# An antibody Fv against a Peregrinibacteria plasmid stabilization protein

An asparagine in a loop of the target, touched by both antibody chains, was the landmark of an otherwise largely helical site. The target was a plasmid stabilization system protein, or possibly one domain of it, from unclassified Candidatus Peregrinibacteria. All structures and binding outcomes here were predicted by computer, and none was measured.

Target sequence: MDKIQKFLLKLNTANRITLLEALNDVKALNLEKYDIKQLQGFRSIFRLRKGKIRIIFRKDGDIGTLLDISYRKDAYRK

Starting Fv: VH: EVQLVESGGGLVQPGGSLRLSCAASEFTLSNAKMSWVRQAPGKGLEWVSVIFEYDVTKYADSVKGRFTISRDSSKNTLYLQMNSLRAEDTAVYYCARHGLGRGLGYWGQGTLVTVSS VL: DIQMTQPPSPLFASVGDRVTITCRASQSILKFLAWYQQKPGKAPKLLIYKASNLQSGVPSRFSGSGSETEFTLTISSLQPDDFATYYCQQYFSPPLTFGQGTKVEIK

The predicted pose of the binder on its target:
């Protein structure tokens, strides 16, 4: 079971749609409706936040490449 | 070339059921975002349902609880199961593929569903 | 739900005219707006995505503009092939609602 599928199982229907829309928007670099920050020290790596969900991605020309996805709770364990 | 071909339309009585099929070629349907859109005779376009990656679905309120969007990866085919059909469900039904970050970039030619006594 | 409103149909025009079709959203959809062309008996065809981006294969006389709640489709010089019905659609969030359509007819 891949990481995205694991996160979907934790979410209600509305939040599943929200996550999948965000992943598709990252791939298309349609970032206008999200809380986006560039990671310090990286020119092309960004963090998207939506509720408790964090998506780390890299801009590769006209497309976004997913690097990581995590839940806010898991992020505090590190 | 991406192609979408709908089938399964026809005449059905109110309260009946019908399953529409949409066969896809030149892309893998199982990881695509797909919609059904309908158009009543002489009327505008109405979005019916969407299926995302991992088979997450959403429906228009007018069809919620009566229609089910699904797909079969082994047949590369999208389905719309329509139950408890009503006269107002009479329309040409299109399947369509969402472009990445875009609207509906690829459309089938449609299949007509007529709900009448 | 986000309602999409287009002006009453039909819009009468002649070949060579500059044609402008408007679309209004009931709440902000940023630039998540698509335009489609449909001819009788045919499936719709995507013209414009993200408010202003021309879909591959669409003639450059088509252009789109706007953001938030107000959008326009412009045909700079109407051609015989452009007599059709035009729909806007928001894809900001489901339900992915369409406008009611604007039919461009020969004057």
């Amino acid at each position: 079971m891949d990481k995205i599928q694991k996160f979907l199982l934790k979410l209600n229907t509305a939040n599943r749609i929200t996550l999948l829309e965000a992943l598709n928007d990252v791939k298309a670099l349609n970032l206008e409706k999200y809380d986006i920050k560039q990671l310090q020290g990286f020119r092309s790596i960004f963090r998207l936040r939506k509720g408790k969900i964090r998506i780390i991605f890299r801009k590769d020309g006209d497309i976004g490449t997913l690097l990581d996805i995590s839940y806010r709770k898991d992020a505090y364990r590190k | 070339e991406v192609q979408l071909v709908e089938s399964g339309g026809g005449l059905v009585q109110p309260g009946g059921s019908l399953r529409l099929s949409c066969a896809a070629s030149e892309f893998t349907l199982s990881n695509a975002k797909m919609s059904w859109v309908r158009q009543a005779p002489g009327k505008g376009l109405e979005w019916v349902s969407v299926i995302f990656e991992y088979d997450v679905t959403k429906y228009a309120d007018s069809v919620k609880g009566r229609f089910t969007i699904s797909r079969d990866s082994s047949k590369n085919t999208l389905y719309l199961q329509m139950n408890s059909l009503r006269a107002e469900d009479t329309a040409v039904y299109y399947c369509a593929r969402h472009g990445l970050g875009r609207g509906l970039g690829y459309w089938g030619q449609g299949t007509l569903v007529t709900v009448s006594s | 739900d986000i309602q999409m409103t287009q002006p009453p149909s039909p819009l009468f025009a002649s070949v060579g005219d500059r044609v402008t079709i408007t679309c209004r959203a009931s709440q902000s959809i940023l630039k998540f707006l698509a335009w489609y062309q449909q001819k009788p008996g045919k499936a719709p065809k995507l013209l414009i995505y993200k408010a202003s981006n021309l879909q591959s294969g669409v003639p450059s006389r088509f252009s789109g503009s706007g953001s938030e709640t107000e959008f326009t489709l412009t045909i700079s010089s109407l051609q015989p092939d452009d007599f059709a019905t035009y729909y806007c659609q928001q894809y900001f969030s489901p339900p992915l609602t369409f406008g009611q359509g604007t039919k461009v007819e020969i004057k």

HC and LC mark residues of the binder's heavy and light chains, numbered sequentially along each chain. A script chose the substitutions, and each round was built on and compared with the baseline, the best design up to that point.

## Round 1: HC valine 56 to tryptophan

HC Val56, in CDR-H2, rested against target Arg16 and Leu20. With tryptophan there, the interface was predicted to become much weaker. The variant could not be placed reliably on the target. A bulky indole probably did not fit where the small valine met the helix.

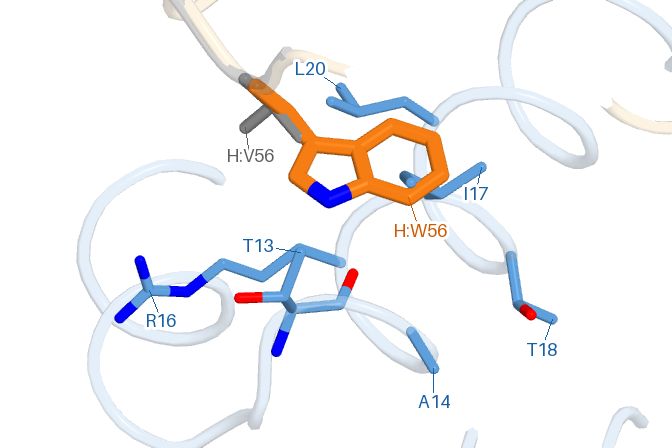
HC valine 56 (gray) to tryptophan (orange), overlaid on the baseline pose, with target residues including Arg16 and Leu20 in blue. These views use one predicted model apiece and draw its polar contacts as dashes; the discussion ignores those that don't recur across predictions.

## Round 2: LC lysine 50 to tyrosine

LC Lys50, in CDR-L2, lay against target Asn30, hydrogen-bonded to it and formed a salt bridge with target Glu32. After the change to tyrosine, the binder showed a large loss in predicted affinity. No dependable pose emerged. Tyrosine can donate a hydrogen bond, but it lacks the positive charge that likely made lysine suit this acidic spot.

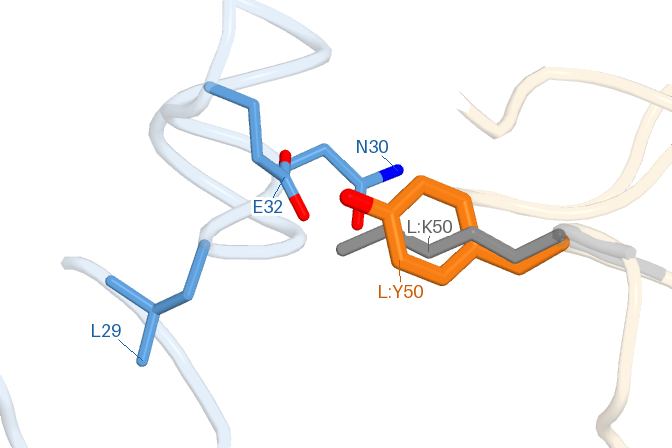
LC lysine 50 to tyrosine, overlaid on the baseline pose, near target Leu29, Asn30 and Glu32.

## Round 3: HC glutamate 53 to arginine

HC Glu53, in CDR-H2, hydrogen-bonded to target Asn24. Relative to the baseline, arginine sharply lowered the computed affinity. The binding geometry became uncertain. The substitution replaced an acceptor with a longer donor and put positive charge near target Lys27, and either could have hurt.

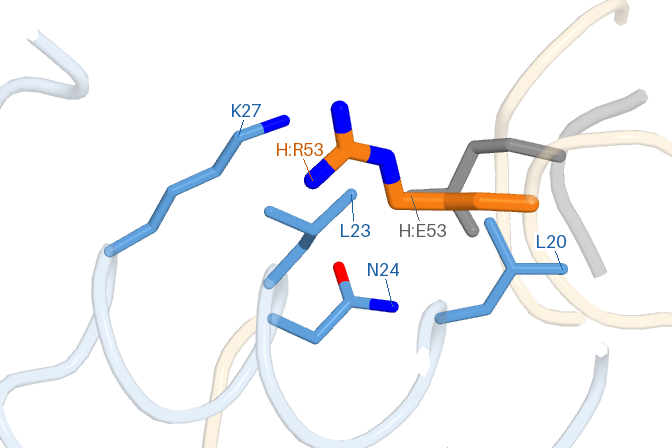
HC glutamate 53 to arginine, overlaid on the baseline pose, near target Asn24 and Lys27.

## Round 4: HC leucine 100 to histidine and LC phenylalanine 32 to tryptophan

HC Leu100, in CDR-H3, leaned on target Lys27 and Ala28, while LC Phe32, in CDR-L1, lay against target Asn30 and Lys33. Predicted binding with histidine and tryptophan in their places fell far below the baseline. The complex was too uncertain to read contacts from. Added polarity at HC 100 or added bulk at LC 32 may have been responsible, but the pairing hid which.

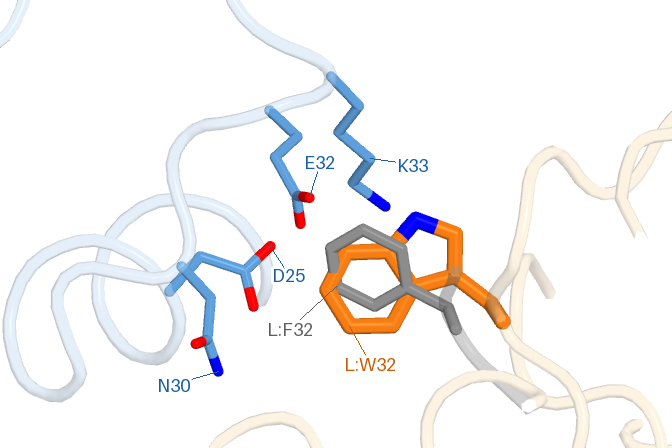
LC phenylalanine 32 to tryptophan, with target Asp25, Asn30, Glu32 and Lys33.

## Round 5: HC phenylalanine 52 to leucine

HC Phe52, in CDR-H2, covered target Ile17, Leu20 and Glu21 along one helix face. The leucine variant was predicted to bind worse, and its pose was unresolved. Leucine remained hydrophobic, so the loss suggested that the broad, flat ring mattered too.

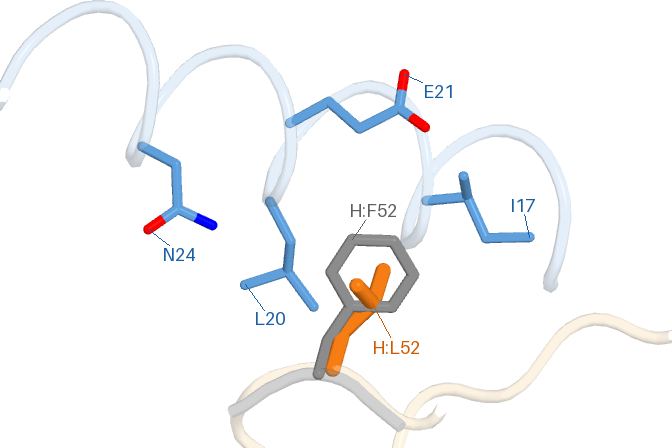
HC phenylalanine 52 to leucine, with target Ile17, Leu20, Glu21 and Asn24.

## Round 6: LC proline 94 to leucine

LC Pro94, in CDR-L3, sat against target Ile17. Leucine was expected to strengthen binding, and this variant became the baseline. The new side chain only grazed target Ile17 and Glu21, so the contacts did not explain the gain. Removing proline may have let the loop settle differently.

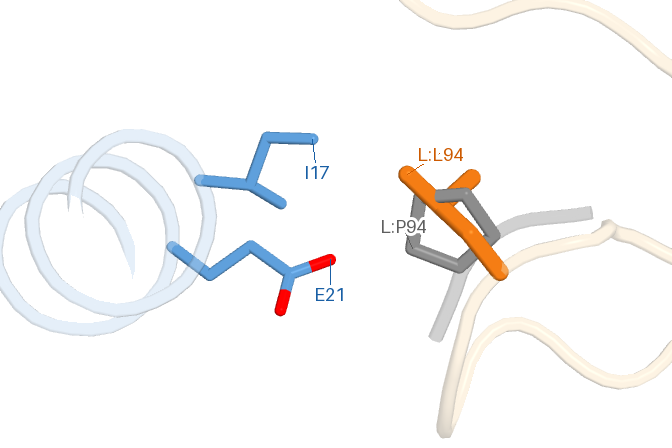
LC proline 94 to leucine, with target Ile17 and Glu21.

## Round 7: HC phenylalanine 52 to lysine

HC Phe52 still spanned target Ile17, Leu20 and Glu21. Under the lysine substitution, the modelled interface became much weaker. No trustworthy placement was found. Although lysine could in principle pair with target Glu21, it probably covered the neighboring hydrophobic residues poorly.

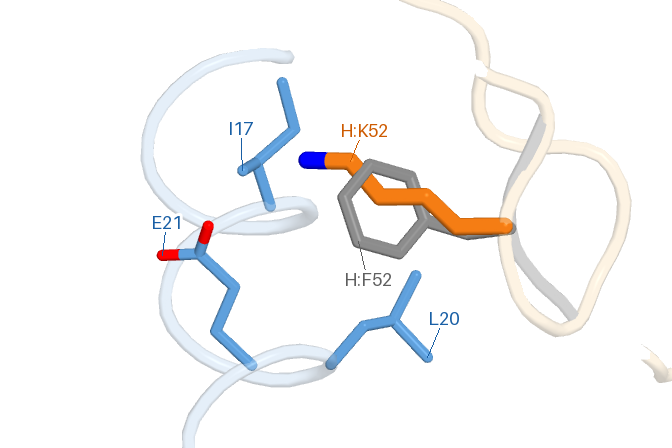
HC phenylalanine 52 to lysine, overlaid on the baseline pose, near target Ile17, Leu20 and Glu21.

## Round 8: HC tyrosine 54 to valine

HC Tyr54, in CDR-H2, hydrogen-bonded to target Asp2 and nestled against Asp2, Ile4, Gln5 and Leu8. After the change to valine, predicted affinity dropped steeply. The variant had no well-defined pose. Valine lacks the hydroxyl and was likely too short to fill this patch.

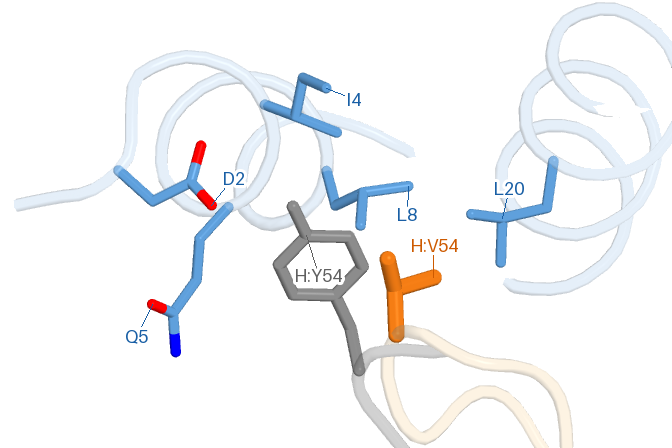
HC tyrosine 54 to valine, overlaid on the baseline pose, near target Asp2, Ile4, Gln5 and Leu8.

## Round 9: HC leucine 100 to lysine

In this baseline, HC Leu100 touched target Asn24 as well as Lys27 and Ala28. Lysine greatly lowered the predicted affinity. Its contacts could not be established. A positive charge beside target Lys27, replacing a compact nonpolar side chain, was a plausible cause.

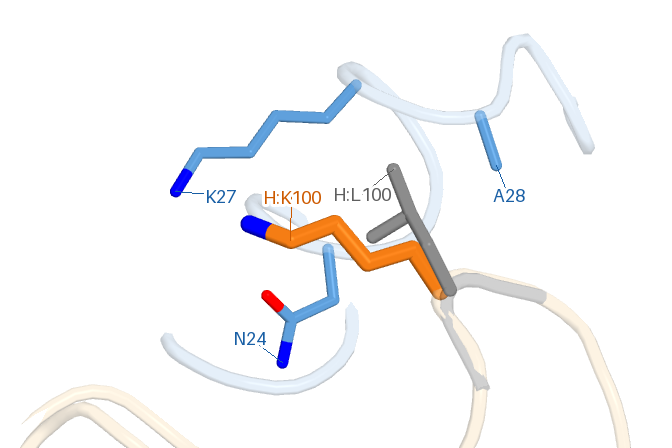
HC leucine 100 to lysine, overlaid on the baseline pose, near target Asn24, Lys27 and Ala28.

## Round 10: HC threonine 57 to tryptophan

HC Thr57, in CDR-H2, only brushed target Ile17. Computed binding placed the tryptophan variant about level with the baseline, which was retained. Tryptophan made the same marginal contact, suggesting that its extra bulk lay outside the interface.

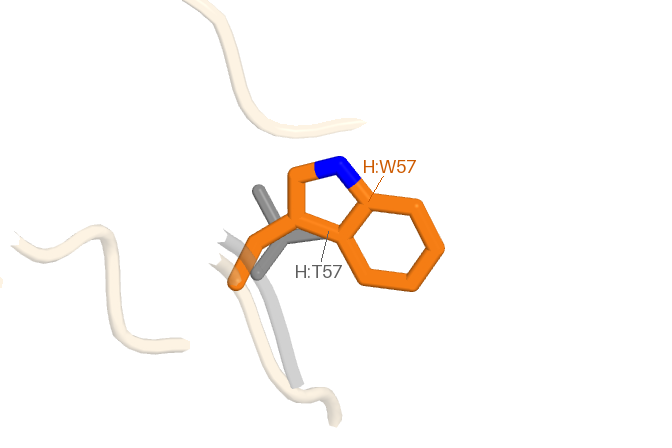
HC threonine 57 to tryptophan, with no target residue close enough to be drawn.

## Round 11: LC leucine 30 to methionine

LC Leu30, in CDR-L1, lay against target Glu32 and Lys33. The methionine variant was predicted to bind about as well and was not carried forward. It touched the same residues, and either nonpolar side chain could presumably rest along their aliphatic stems.

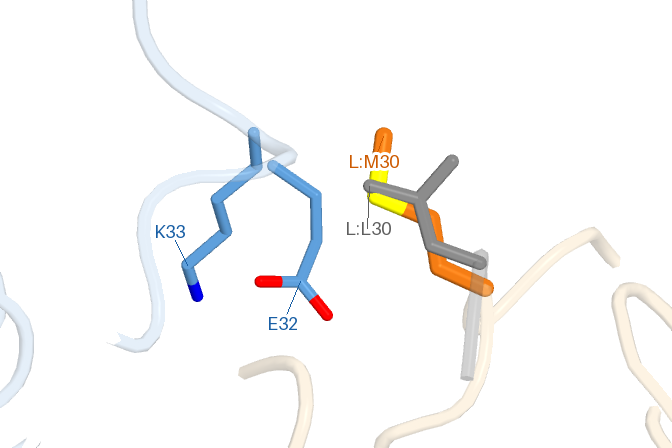
LC leucine 30 to methionine, with target Glu32 and Lys33.

## Round 12: HC tyrosine 54 to leucine

HC Tyr54 still occupied the patch of target Asp2, Ile4, Gln5 and Leu8, with its hydrogen bond to Asp2. Leucine was expected to weaken binding greatly. As with valine, the pose was unreliable. A larger aliphatic group thus seemed no substitute for the ring and hydroxyl, though their contributions were not separated.

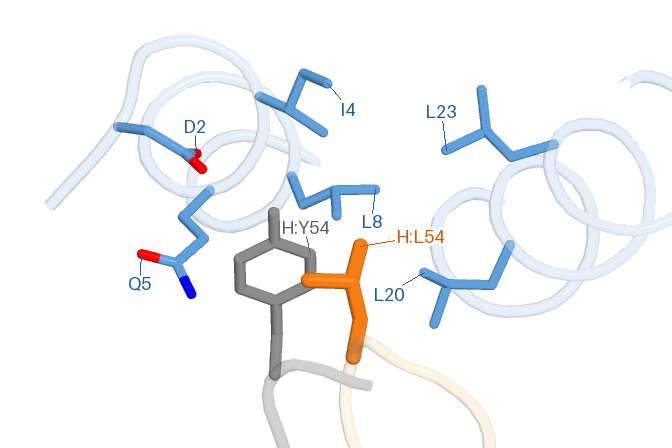
HC tyrosine 54 to leucine, with target residues including Asp2, Ile4, Gln5 and Leu8.

## Round 13: HC lysine 33 to tyrosine

HC Lys33, in CDR-H1, made only glancing contact with target Asn24. With tyrosine there, the predicted interface became weaker. The new residue pressed against Asn24 and hydrogen-bonded to the backbone of target Leu20. Meanwhile, HC Glu53 lost its hydrogen bond to Asn24 and gained a salt bridge with target Lys27. The ring may have disrupted a polar arrangement worth more than the new contacts.

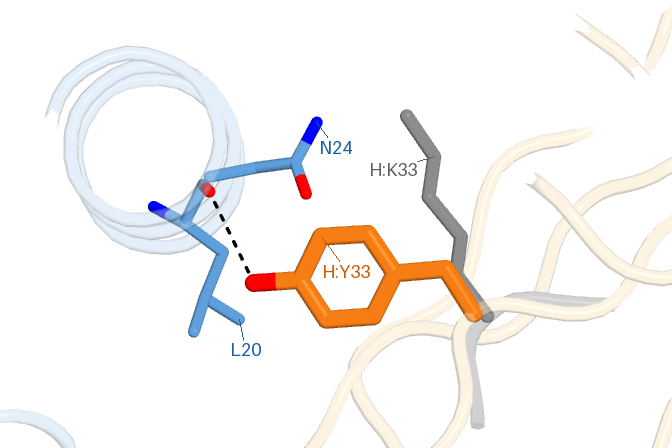
HC lysine 33 to tyrosine, with target Leu20 and Asn24.

## Round 14: HC leucine 100 to arginine and LC leucine 30 to tyrosine

HC Leu100 contacted target Asn24, Lys27 and Ala28, and LC Leu30 contacted target Glu32 and Lys33. After both substitutions, the binder showed a large loss in computed affinity. LC Tyr30 kept its predecessor's partners, whereas HC Arg100 merely skimmed Ala28. That made arginine the likelier cause, consistent with lysine in round 9, although neither substitution was tested alone.

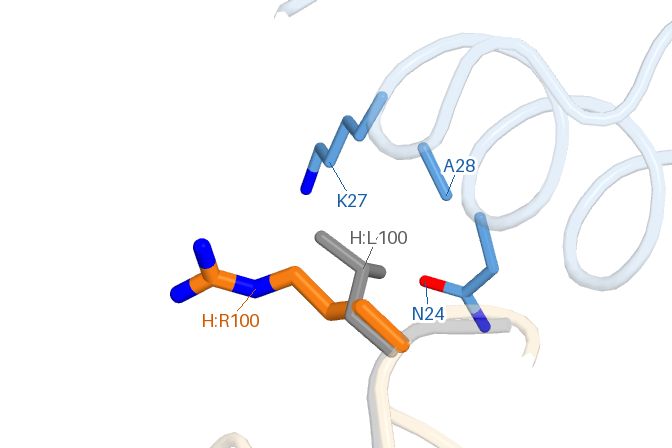
HC leucine 100 to arginine, with target Asn24, Lys27 and Ala28.

## Round 15: LC phenylalanine 92 to histidine

LC Phe92, in CDR-L3, lay against target Lys33 and hydrogen-bonded to it through its own backbone. Histidine raised the predicted affinity and joined LC Leu94 in the baseline. Both interactions persisted and none was added, so the contacts left the gain unexplained.

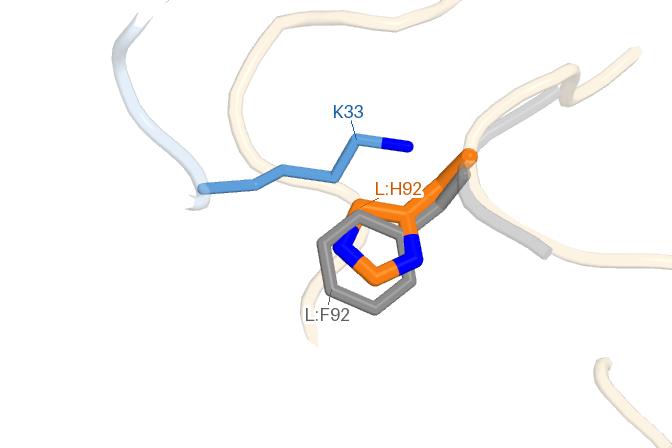
LC phenylalanine 92 to histidine, with target Lys33.

## Round 16: HC phenylalanine 52 to tyrosine and HC lysine 58 to alanine

HC Phe52 covered target Ile17, Leu20 and Glu21, and HC Lys58, also in CDR-H2, rested on Ile17. Predicted binding placed the double variant above the baseline, and both substitutions were carried forward.

HC Tyr52 preserved the ring's contacts and added a hydrogen bond to target Glu21, while HC Ala58 hardly reached Ile17. The unchanged HC Lys33 gained a salt bridge with Glu21. Better pairing of that carboxylate plausibly helped, but neither substitution could be credited individually.

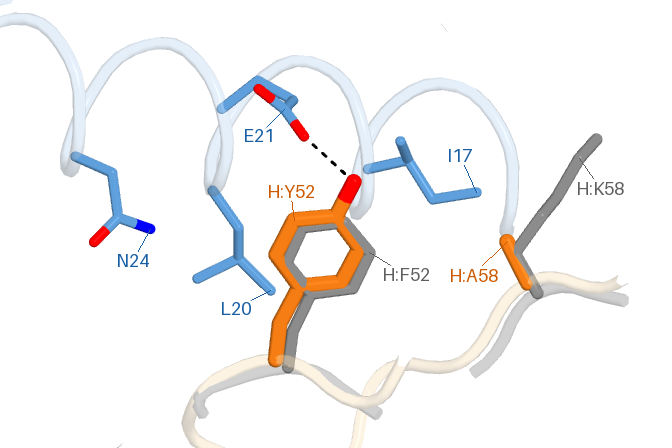
HC phenylalanine 52 to tyrosine and HC lysine 58 to alanine, with target Ile17, Leu20, Glu21 and Asn24.

## Round 17: LC histidine 92 to phenylalanine

LC His92 lay against target Lys33 and made the backbone hydrogen bond to it. The phenylalanine variant was predicted to bind about as well, so histidine stayed. The contacts were again unchanged. Histidine's earlier advantage did not show in this background, which suggested that it depended on context or was not robust.

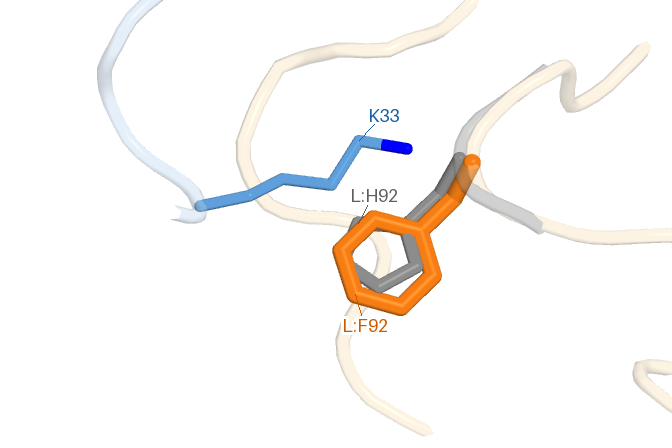
LC histidine 92 to phenylalanine, with target Lys33.

## The final design

The best design came from round 16. It combined LC proline 94 to leucine, LC phenylalanine 92 to histidine, HC phenylalanine 52 to tyrosine and HC lysine 58 to alanine. It was predicted to bind far better than the starting Fv, with a confidently modelled interface.

Final Fv: VH: EVQLVESGGGLVQPGGSLRLSCAASEFTLSNAKMSWVRQAPGKGLEWVSVIYEYDVTAYADSVKGRFTISRDSSKNTLYLQMNSLRAEDTAVYYCARHGLGRGLGYWGQGTLVTVSS VL: DIQMTQPPSPLFASVGDRVTITCRASQSILKFLAWYQQKPGKAPKLLIYKASNLQSGVPSRFSGSGSETEFTLTISSLQPDDFATYYCQQYHSLPLTFGQGTKVEIK

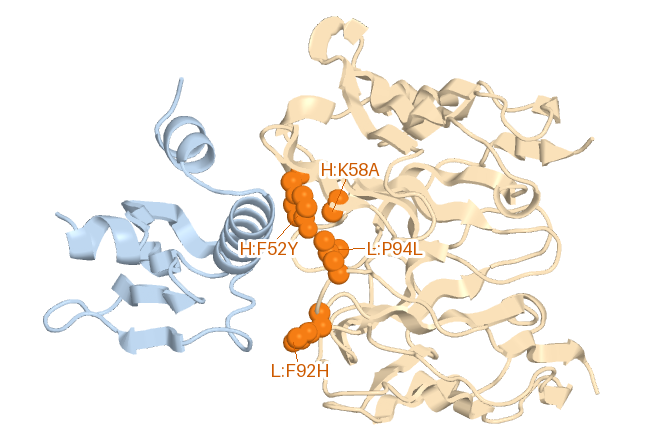
The whole final complex, with the target in pale blue, the binder in pale orange and the side chains that differ from the start as orange spheres.

## What the predictions favored at this site

On the helices, the predictions favored aromatic rings in CDR-H2: tyrosine at HC 54 against target Asp2, Ile4, Gln5 and Leu8, and a ring at HC 52 over target Ile17, Leu20 and Glu21. The best design used HC Tyr52, alongside HC Ala58, and engaged Glu21 through that hydroxyl and HC Lys33. Also favored were the small HC Val56 by target Arg16 and Leu20, the acidic HC Glu53 at target Asn24, and the nonpolar HC Leu100 against target Lys27 and Ala28.

At the target's loop, the predictions favored positive charge at LC 50 for Asn30 and Glu32. LC Phe32 lay against Asn30 and Lys33, and the backbones of HC Gly101 and LC 92 hydrogen-bonded to Asn30 and Lys33, respectively. There was latitude for histidine or phenylalanine at LC 92, leucine or methionine at LC 30, and extra bulk at HC 57. Leucine was preferred over proline at LC 94.

The predictions argued against losing the ring at HC 52 or HC 54, placing bulky aromatics at HC 33 or HC 56, replacing the charge at LC 50, and bringing positive side chains near target Lys27 from HC 53 or HC 100.